# Editing a minibinder against calmodulin-like protein 4

The target is calmodulin-like protein 4.

Target sequence: MAKFLSQDAIQKFKECFSLYDKKGKGKIPAGDLLTVMRCLGTCPTPGEVTRHLQVHKIGKDGEVDFSTFLTIMYRQQKQEDPENEIMVAMLMSDKQKKGVIPLKELRAKLTQMGEKLTPEEVDDLLKGVKVGPDGMVKYEEFVRQITLPVPDY

Starting binder sequence: SRLERKIERLRERYGADDPATQEAVLLLEEYARSPSAQRRAREYALRFLSPEAASAILRWTLFQIVLEEGAEGDDEEDEEKFIEYARFLANRR

Folding the sequences together gives this model.
């Protein structure tokens, strides 16, 4: 049966997809697929994108139509495990497996590495995080909190 | 380049045909590309996803942090952590 996505989700996917559909033909270059998927909240690896393209018999110089894109997004969302993925990343920084990270270290990494979020963006991400009296965050609790289903706000 | 040398070392040490090695190489090659496309993805996520997209942004940011630490690290311990992360990703299905 056709997978039911919310009307809001399909609209957001179409808006982002359309930014990369330069010719208005309902297709995007396969080379943009990774970027569009990440814009829309999935975290595919380059290897996963290659596999999606292979399954749909699309060469790396080919194009992806919107219907195929929706199928790929659905498949990718089903295979991702956001809670576990964040936990694995946190555990890699916790050599002694103490289950905690200093709040200062977490803030420093988020502002200084990767995307280099602004302090305001970091404050928004960490809103509501529970910090122990020693300045430490129990990241398992934090990860579970931020990976709960997104509310309908 | 330093990343090309790191790639050769990973292939030699962990096996060129190993799925974790192949994933690690792909991750390092992505890191070597211009980050402007990745920044555009973040800007779109912040603009077009609702404010409740915090977990998606965090996942993306942490993924990039692990990539940066793996690409910049010369320590054998950092290399082992990076290959284990790549193995985790390669087994995600």

All structures and binding effects described here come from prediction, not measurement.

## 1. I65R

The I65R variant, set against the starting design, was predicted to be a weaker binder. The binder's Ile65, in helix 4, had rested against the target's Lys109, Leu110 and Met113. With arginine, no reliable binding arrangement emerged. A positive charge probably suited neither the greasy surface nor the nearby lysine. The starting design remained the baseline.

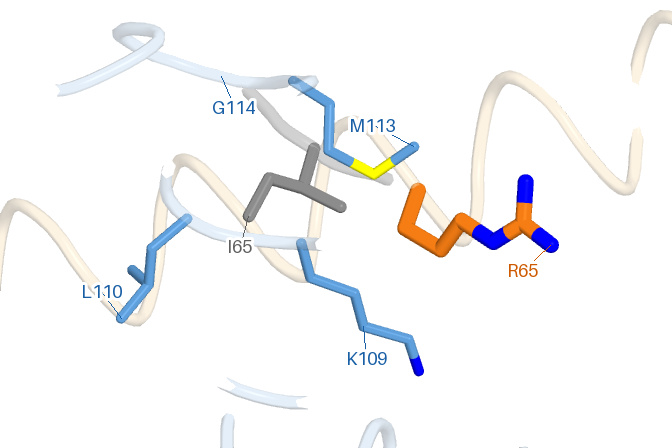
I65R beside the target's Lys109, Leu110 and Met113, with the old side chain gray, the new one orange and target residues blue. Dashes in these pictures mark polar contacts in a single prediction; the text follows the consensus of the predictions, so the two can differ.

## 2. V66L

Upon V66L, the complex was predicted to form more readily. The binder's Val66, in helix 4, had touched the target's Ala89 and Met92, whereas leucine touched only Ala89. Elsewhere, the binder's Pro51 and Phe63 reached the target's Val150 and Cys43, respectively, so the longer side chain may have seated the binder differently. This variant became the baseline.

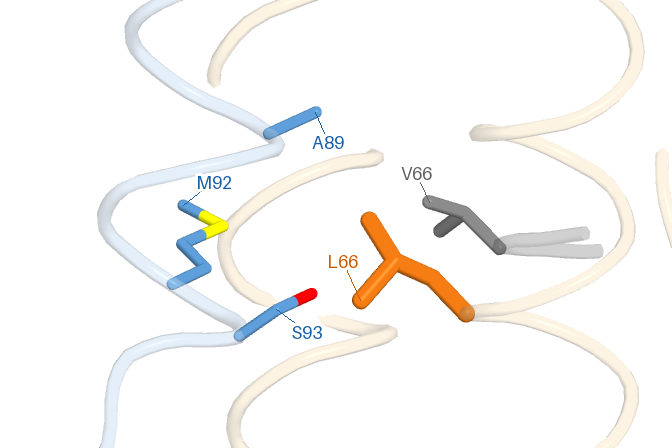
V66L with the target's Ala89, Met92 and Ser93.

## 3. R93Q

Grafting R93Q onto the baseline left its predicted grip about the same. The binder's terminal Arg93 had lain near the target's like-charged Arg51, while glutamine made no lasting contact. Any repulsion at this flexible end apparently cost little. The edit was not kept.

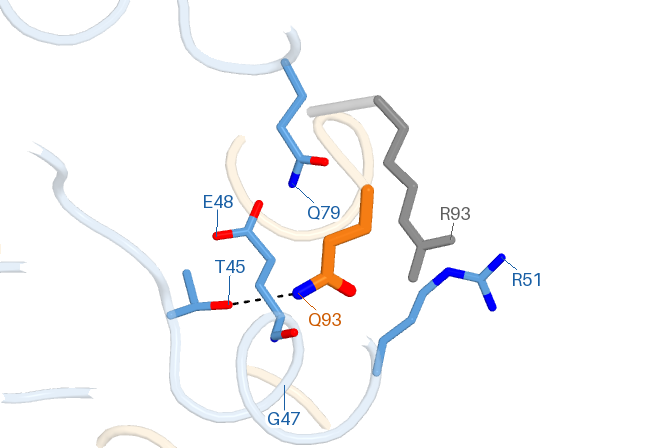
R93Q near the target's Glu48, Arg51 and Gln79.

## 4. L49D

For L49D, the predicted result was a gain in binding over the baseline. The binder's Leu49, in a loop, had no steady partner, but aspartate formed a salt bridge with the target's Lys127. Turning an idle hydrophobic residue into a complementary charge plausibly helped. Meanwhile, the binder's Glu77 replaced its Asp78 as the partner of the target's Lys95. The baseline now carried V66L+L49D.

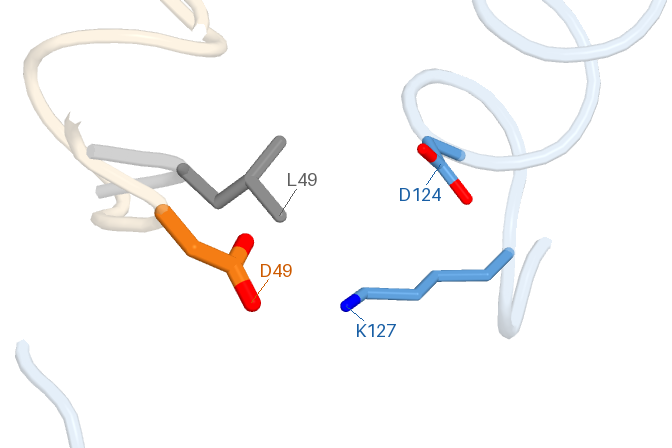
L49D with the target's Asp124 and Lys127.

## 5. R92N

Weaker binding was computed for R92N. The binder's Arg92, near the chain's end, had formed salt bridges with the target's Glu48, Glu80 and Glu85 and a hydrogen bond to its Cys43 backbone. Short, neutral asparagine only grazed the target's Gln79. The binder's Arg93 took over the backbone bond, but that apparently could not replace the charge pairing. The baseline stood.

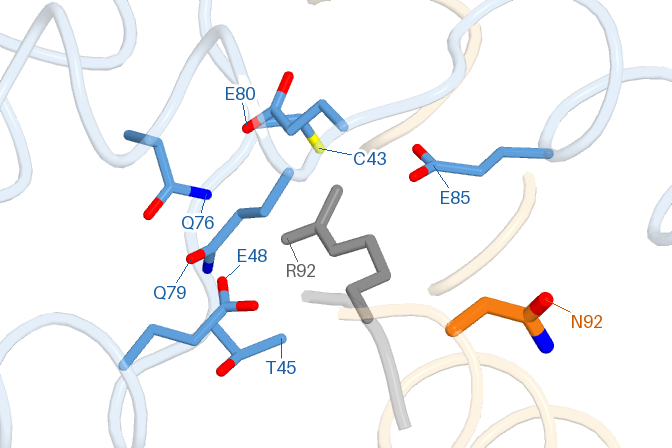
R92N among the target's Cys43, Glu48, Gln79, Glu80 and Glu85.

## 6. L27Y+R42W+R59I

According to the structural model, L27Y+R42W+R59I decreased binding sharply. In the binder's helix 2, Tyr27 only brushed the target's Pro46, on which leucine had rested. In helix 3, Trp42 lacked arginine's salt bridges to the target's Glu115 and Glu121. In helix 4, Ile59 still met the target's Pro82 and Ile86 but could not pair with Glu80 and Glu85. Removing positive charges from these acidic patches was a likely cause, though no edit could be blamed individually. All were discarded.

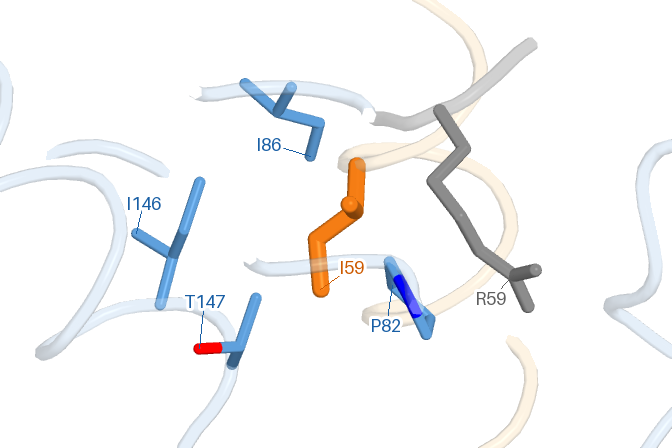
R59I with the target's Pro82, Ile86, Ile146 and Thr147, the old binder overlaid on the new pose.

## 7. W60A

Relative to the baseline, the W60A variant was predicted to be a far weaker binder. The binder's Trp60, in helix 4, had lain against the target's Arg38 and Cys43, and with alanine the binder could not be placed reliably. In this sequence, the ring seemed to supply packing that a methyl group could not. The baseline was retained.

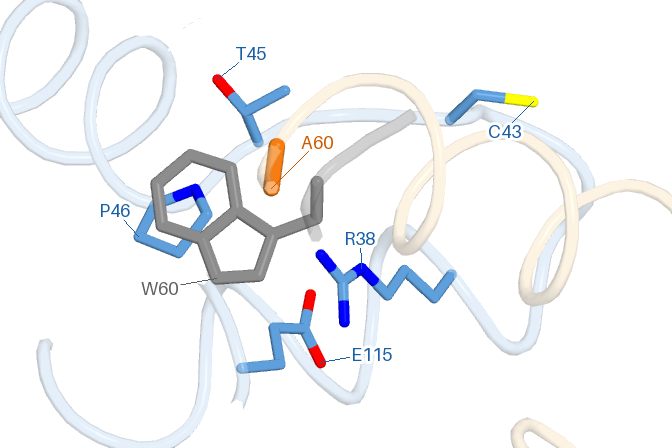
W60A near the target's Arg38, Cys43 and Glu115.

## 8. E84R

Upon E84R, the modelled complex formed much less readily. Both glutamate and arginine at this position in the binder's helix 5 merely skimmed the target's Met92. Elsewhere, the binder's Tyr85 lost a hydrogen bond to the target's Glu85 backbone, and its Arg93 approached the target's Arg51. These small shifts did not explain so large a loss. The edit was dropped.

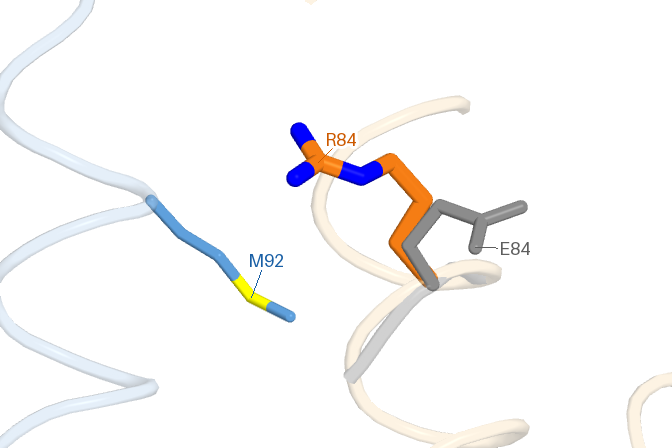
E84R beside the target's Met92.

## 9. L27Y+R59K+F88W

Adding L27Y+R59K+F88W to the baseline loosened its predicted grip. The binder's Tyr27 still met the target's Pro46, and Trp88, in helix 5, still covered the target's Glu85 and Val88. The binder's Lys59 preserved the salt bridges to the target's Glu80 and Glu85 but no longer reached Pro82. The bridge from the binder's Glu30 to the target's Arg38 also vanished. The cost could not be assigned to any one edit, and none was kept.

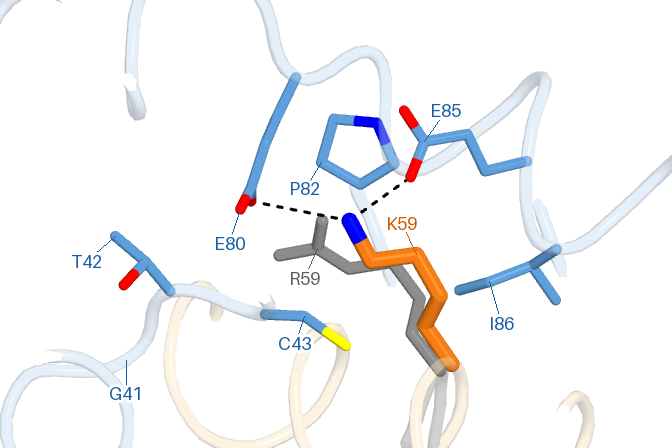
R59K with the target's Cys43, Glu80, Pro82, Glu85 and Ile86.

## 10. E30D

For E30D, predicted binding was roughly on a par with the baseline. Shortening this acid in the binder's helix 2 broke its salt bridge with the target's Arg38 while preserving contact with Pro46. The bridge therefore seemed to contribute little. The baseline kept Glu30.

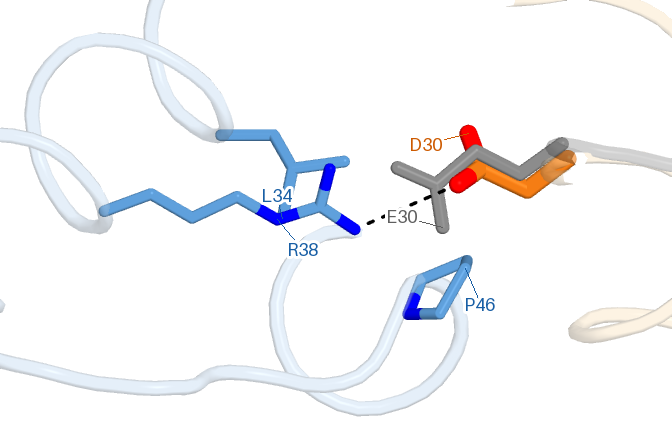
E30D with the target's Leu34, Arg38 and Pro46.

## 11. L58E

Much weaker binding was computed for L58E. The binder's Leu58, in helix 4, had nestled among the target's Ile86, Leu125 and Phe142. Glutamate left the complex without a dependable arrangement, probably because burying a charge in a hydrophobic pocket strips away its water and offers no partner in return. Leu58 stayed.

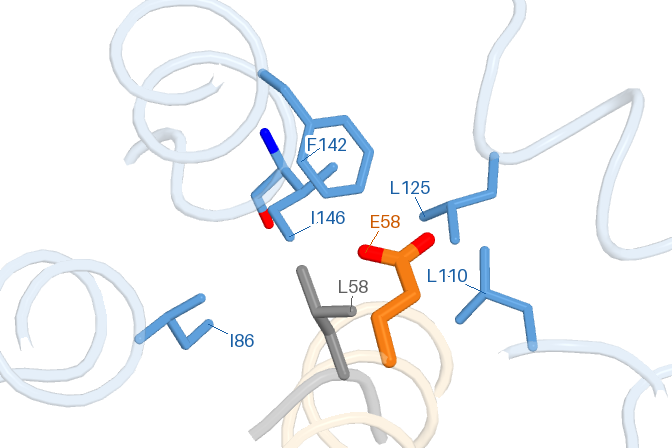
L58E among the target's Ile86, Leu110, Leu125, Phe142 and Ile146.

## 12. W60Y

In the structural model, W60Y left binding essentially unaffected. Like tryptophan, the binder's Tyr60 lay against the target's Arg38 and Cys43. Considered alongside W60A, this suggested that a smaller aromatic ring supplied enough packing in this baseline. The edit was not adopted.

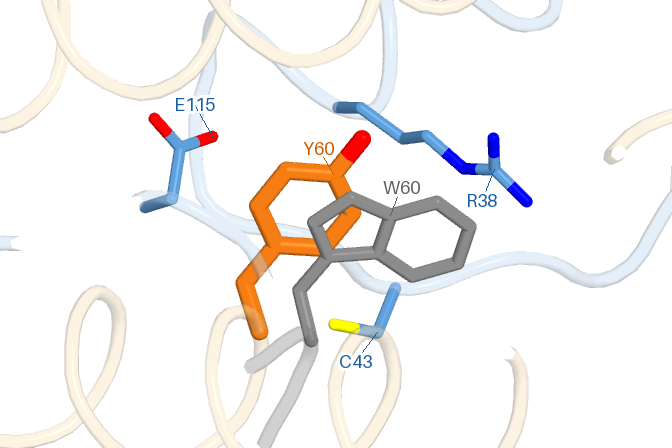
W60Y with the target's Arg38, Cys43 and Glu115.

## 13. E68Y

The E68Y variant was predicted to bind more weakly than the baseline. The binder's Glu68, in helix 4, had touched the target's Met113 and hydrogen-bonded to the backbone of Gly114. Tyrosine kept the packing but lost the bond, suggesting that this target loop needed a well-placed polar partner more than added bulk. The baseline was unchanged.

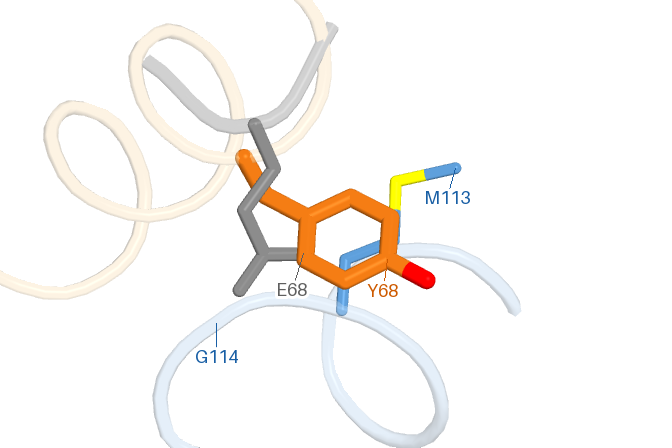
E68Y beside the target's Met113 and Gly114.

## 14. I65F

With I65F, the complex was predicted to form less readily. The binder's Phe65 met the target's Lys109 and Met113, as isoleucine had, but its distant Arg42 lost contact with the target's Leu117 and Glu121. The ring may have nudged the binder out of position. Since arginine had also fared worse here, a compact hydrophobic side chain seemed preferable, and Ile65 stayed.

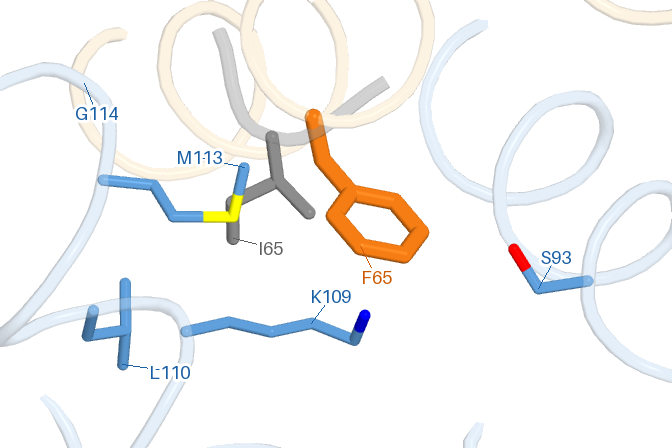
I65F with the target's Lys109, Leu110, Met113 and Gly114.

## 15. E84Y

Introducing E84Y weakened the baseline's predicted hold on the target. The binder's Tyr84 made fuller contact with the target's Met92 than glutamate had, while its Arg93 again approached the target's Arg51. Both replacements at position 84 removed a negative charge, which might have mattered, but the contacts gave no clear explanation. Glu84 was retained.

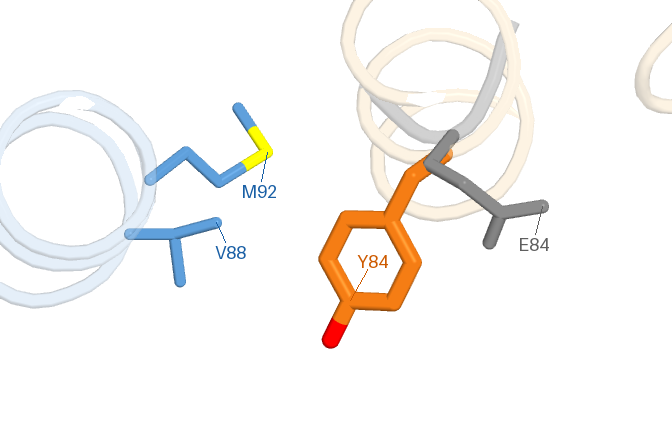
E84Y with the target's Val88 and Met92.

## 16. A54P+W60A+K81R

For A54P+W60A+K81R, the prediction was a gain in binding over the baseline. In the binder's helix 4, Pro54 kept alanine's contact with the target's Ile146, while Ala60 lost the target's Arg38 and only grazed Cys43. In helix 5, Arg81, like lysine, touched the target's Met92 and lay near its Lys95. The binder's helix 3 also made new contacts, Arg40 with the target's Arg38 and Ala41 with Glu115.

W60A alone had been very costly in the predictions, so its effect depended on the accompanying edits. Proline may have stiffened the start of helix 4, and helix 3 may have used the space tryptophan vacated, but no edit could take sole credit. The whole set entered the baseline.

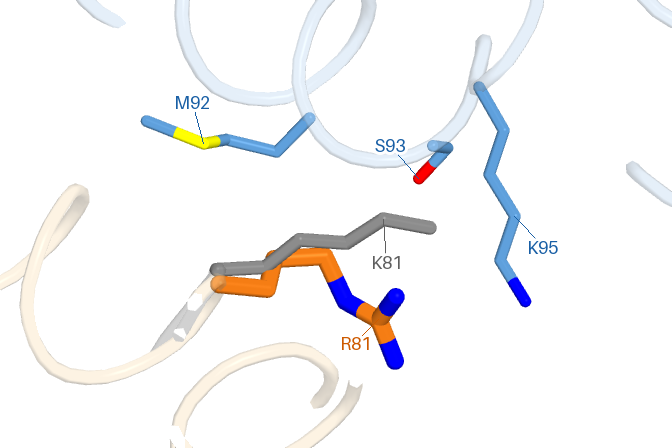
K81R with the target's Met92, Ser93 and Lys95.

## 17. Q64H

Nearly unaltered binding was computed for Q64H. The binder's Gln64, in helix 4, had hydrogen-bonded to both the backbone and side chain of the target's Glu115, whereas histidine only leaned on Gly114. Those bonds apparently offered little net benefit, perhaps because water could replace them. The baseline kept Gln64.

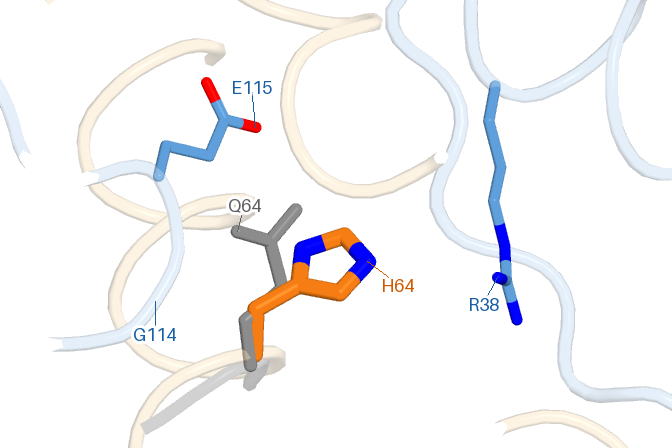
Q64H with the target's Arg38, Gly114 and Glu115.

## The final design and what the target wants

The best design carried L49D+A54P+W60A+V66L+K81R. It was predicted to bind far better than the starting design, with a confidently modelled interface.

Final binder sequence: SRLERKIERLRERYGADDPATQEAVLLLEEYARSPSAQRRAREYALRFDSPEAPSAILRATLFQILLEEGAEGDDEEDEERFIEYARFLANRR

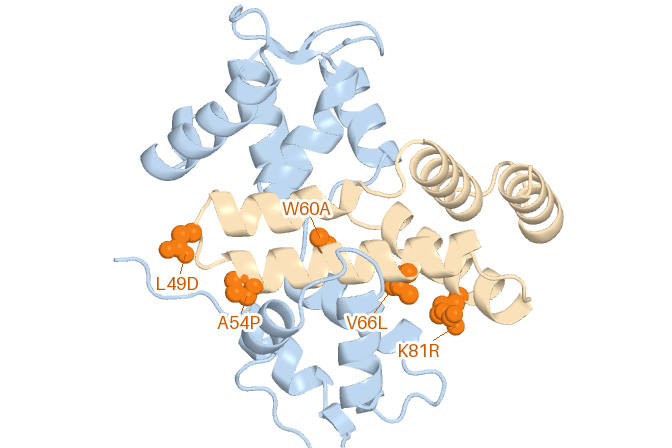
The final complex, with the target pale blue, the binder pale orange and side chains that differ from the start as orange spheres.

The predictions favored a hydrophobic face on the binder's helix 4: Leu58 in the pocket lined by the target's Ile86, Leu125 and Phe142, compact Ile65 against Lys109 and Met113, and Leu66 against Ala89 and Met92. Binder position 60 needed an aromatic ring in the earlier baseline, but accepted alanine alongside Pro54 and Arg81.

Around that face, they favored the binder's Arg92 reaching the target's Glu48 and Glu85, and its Glu68 bonding to the Gly114 backbone. The binder's Arg42 and Arg59 also paired with target glutamates, though neither was edited alone. An acid was preferred at binder position 84, for unclear reasons, and at position 49, although its bridge to the target's Lys127 did not persist in the final model. Binder positions 30, 64 and 93 tolerated the edits tried.

The predictions argued against placing charges on the hydrophobic face, adding aromatic bulk at binder positions 65, 68 or 84, and removing the positive charges that met the target's acidic patches.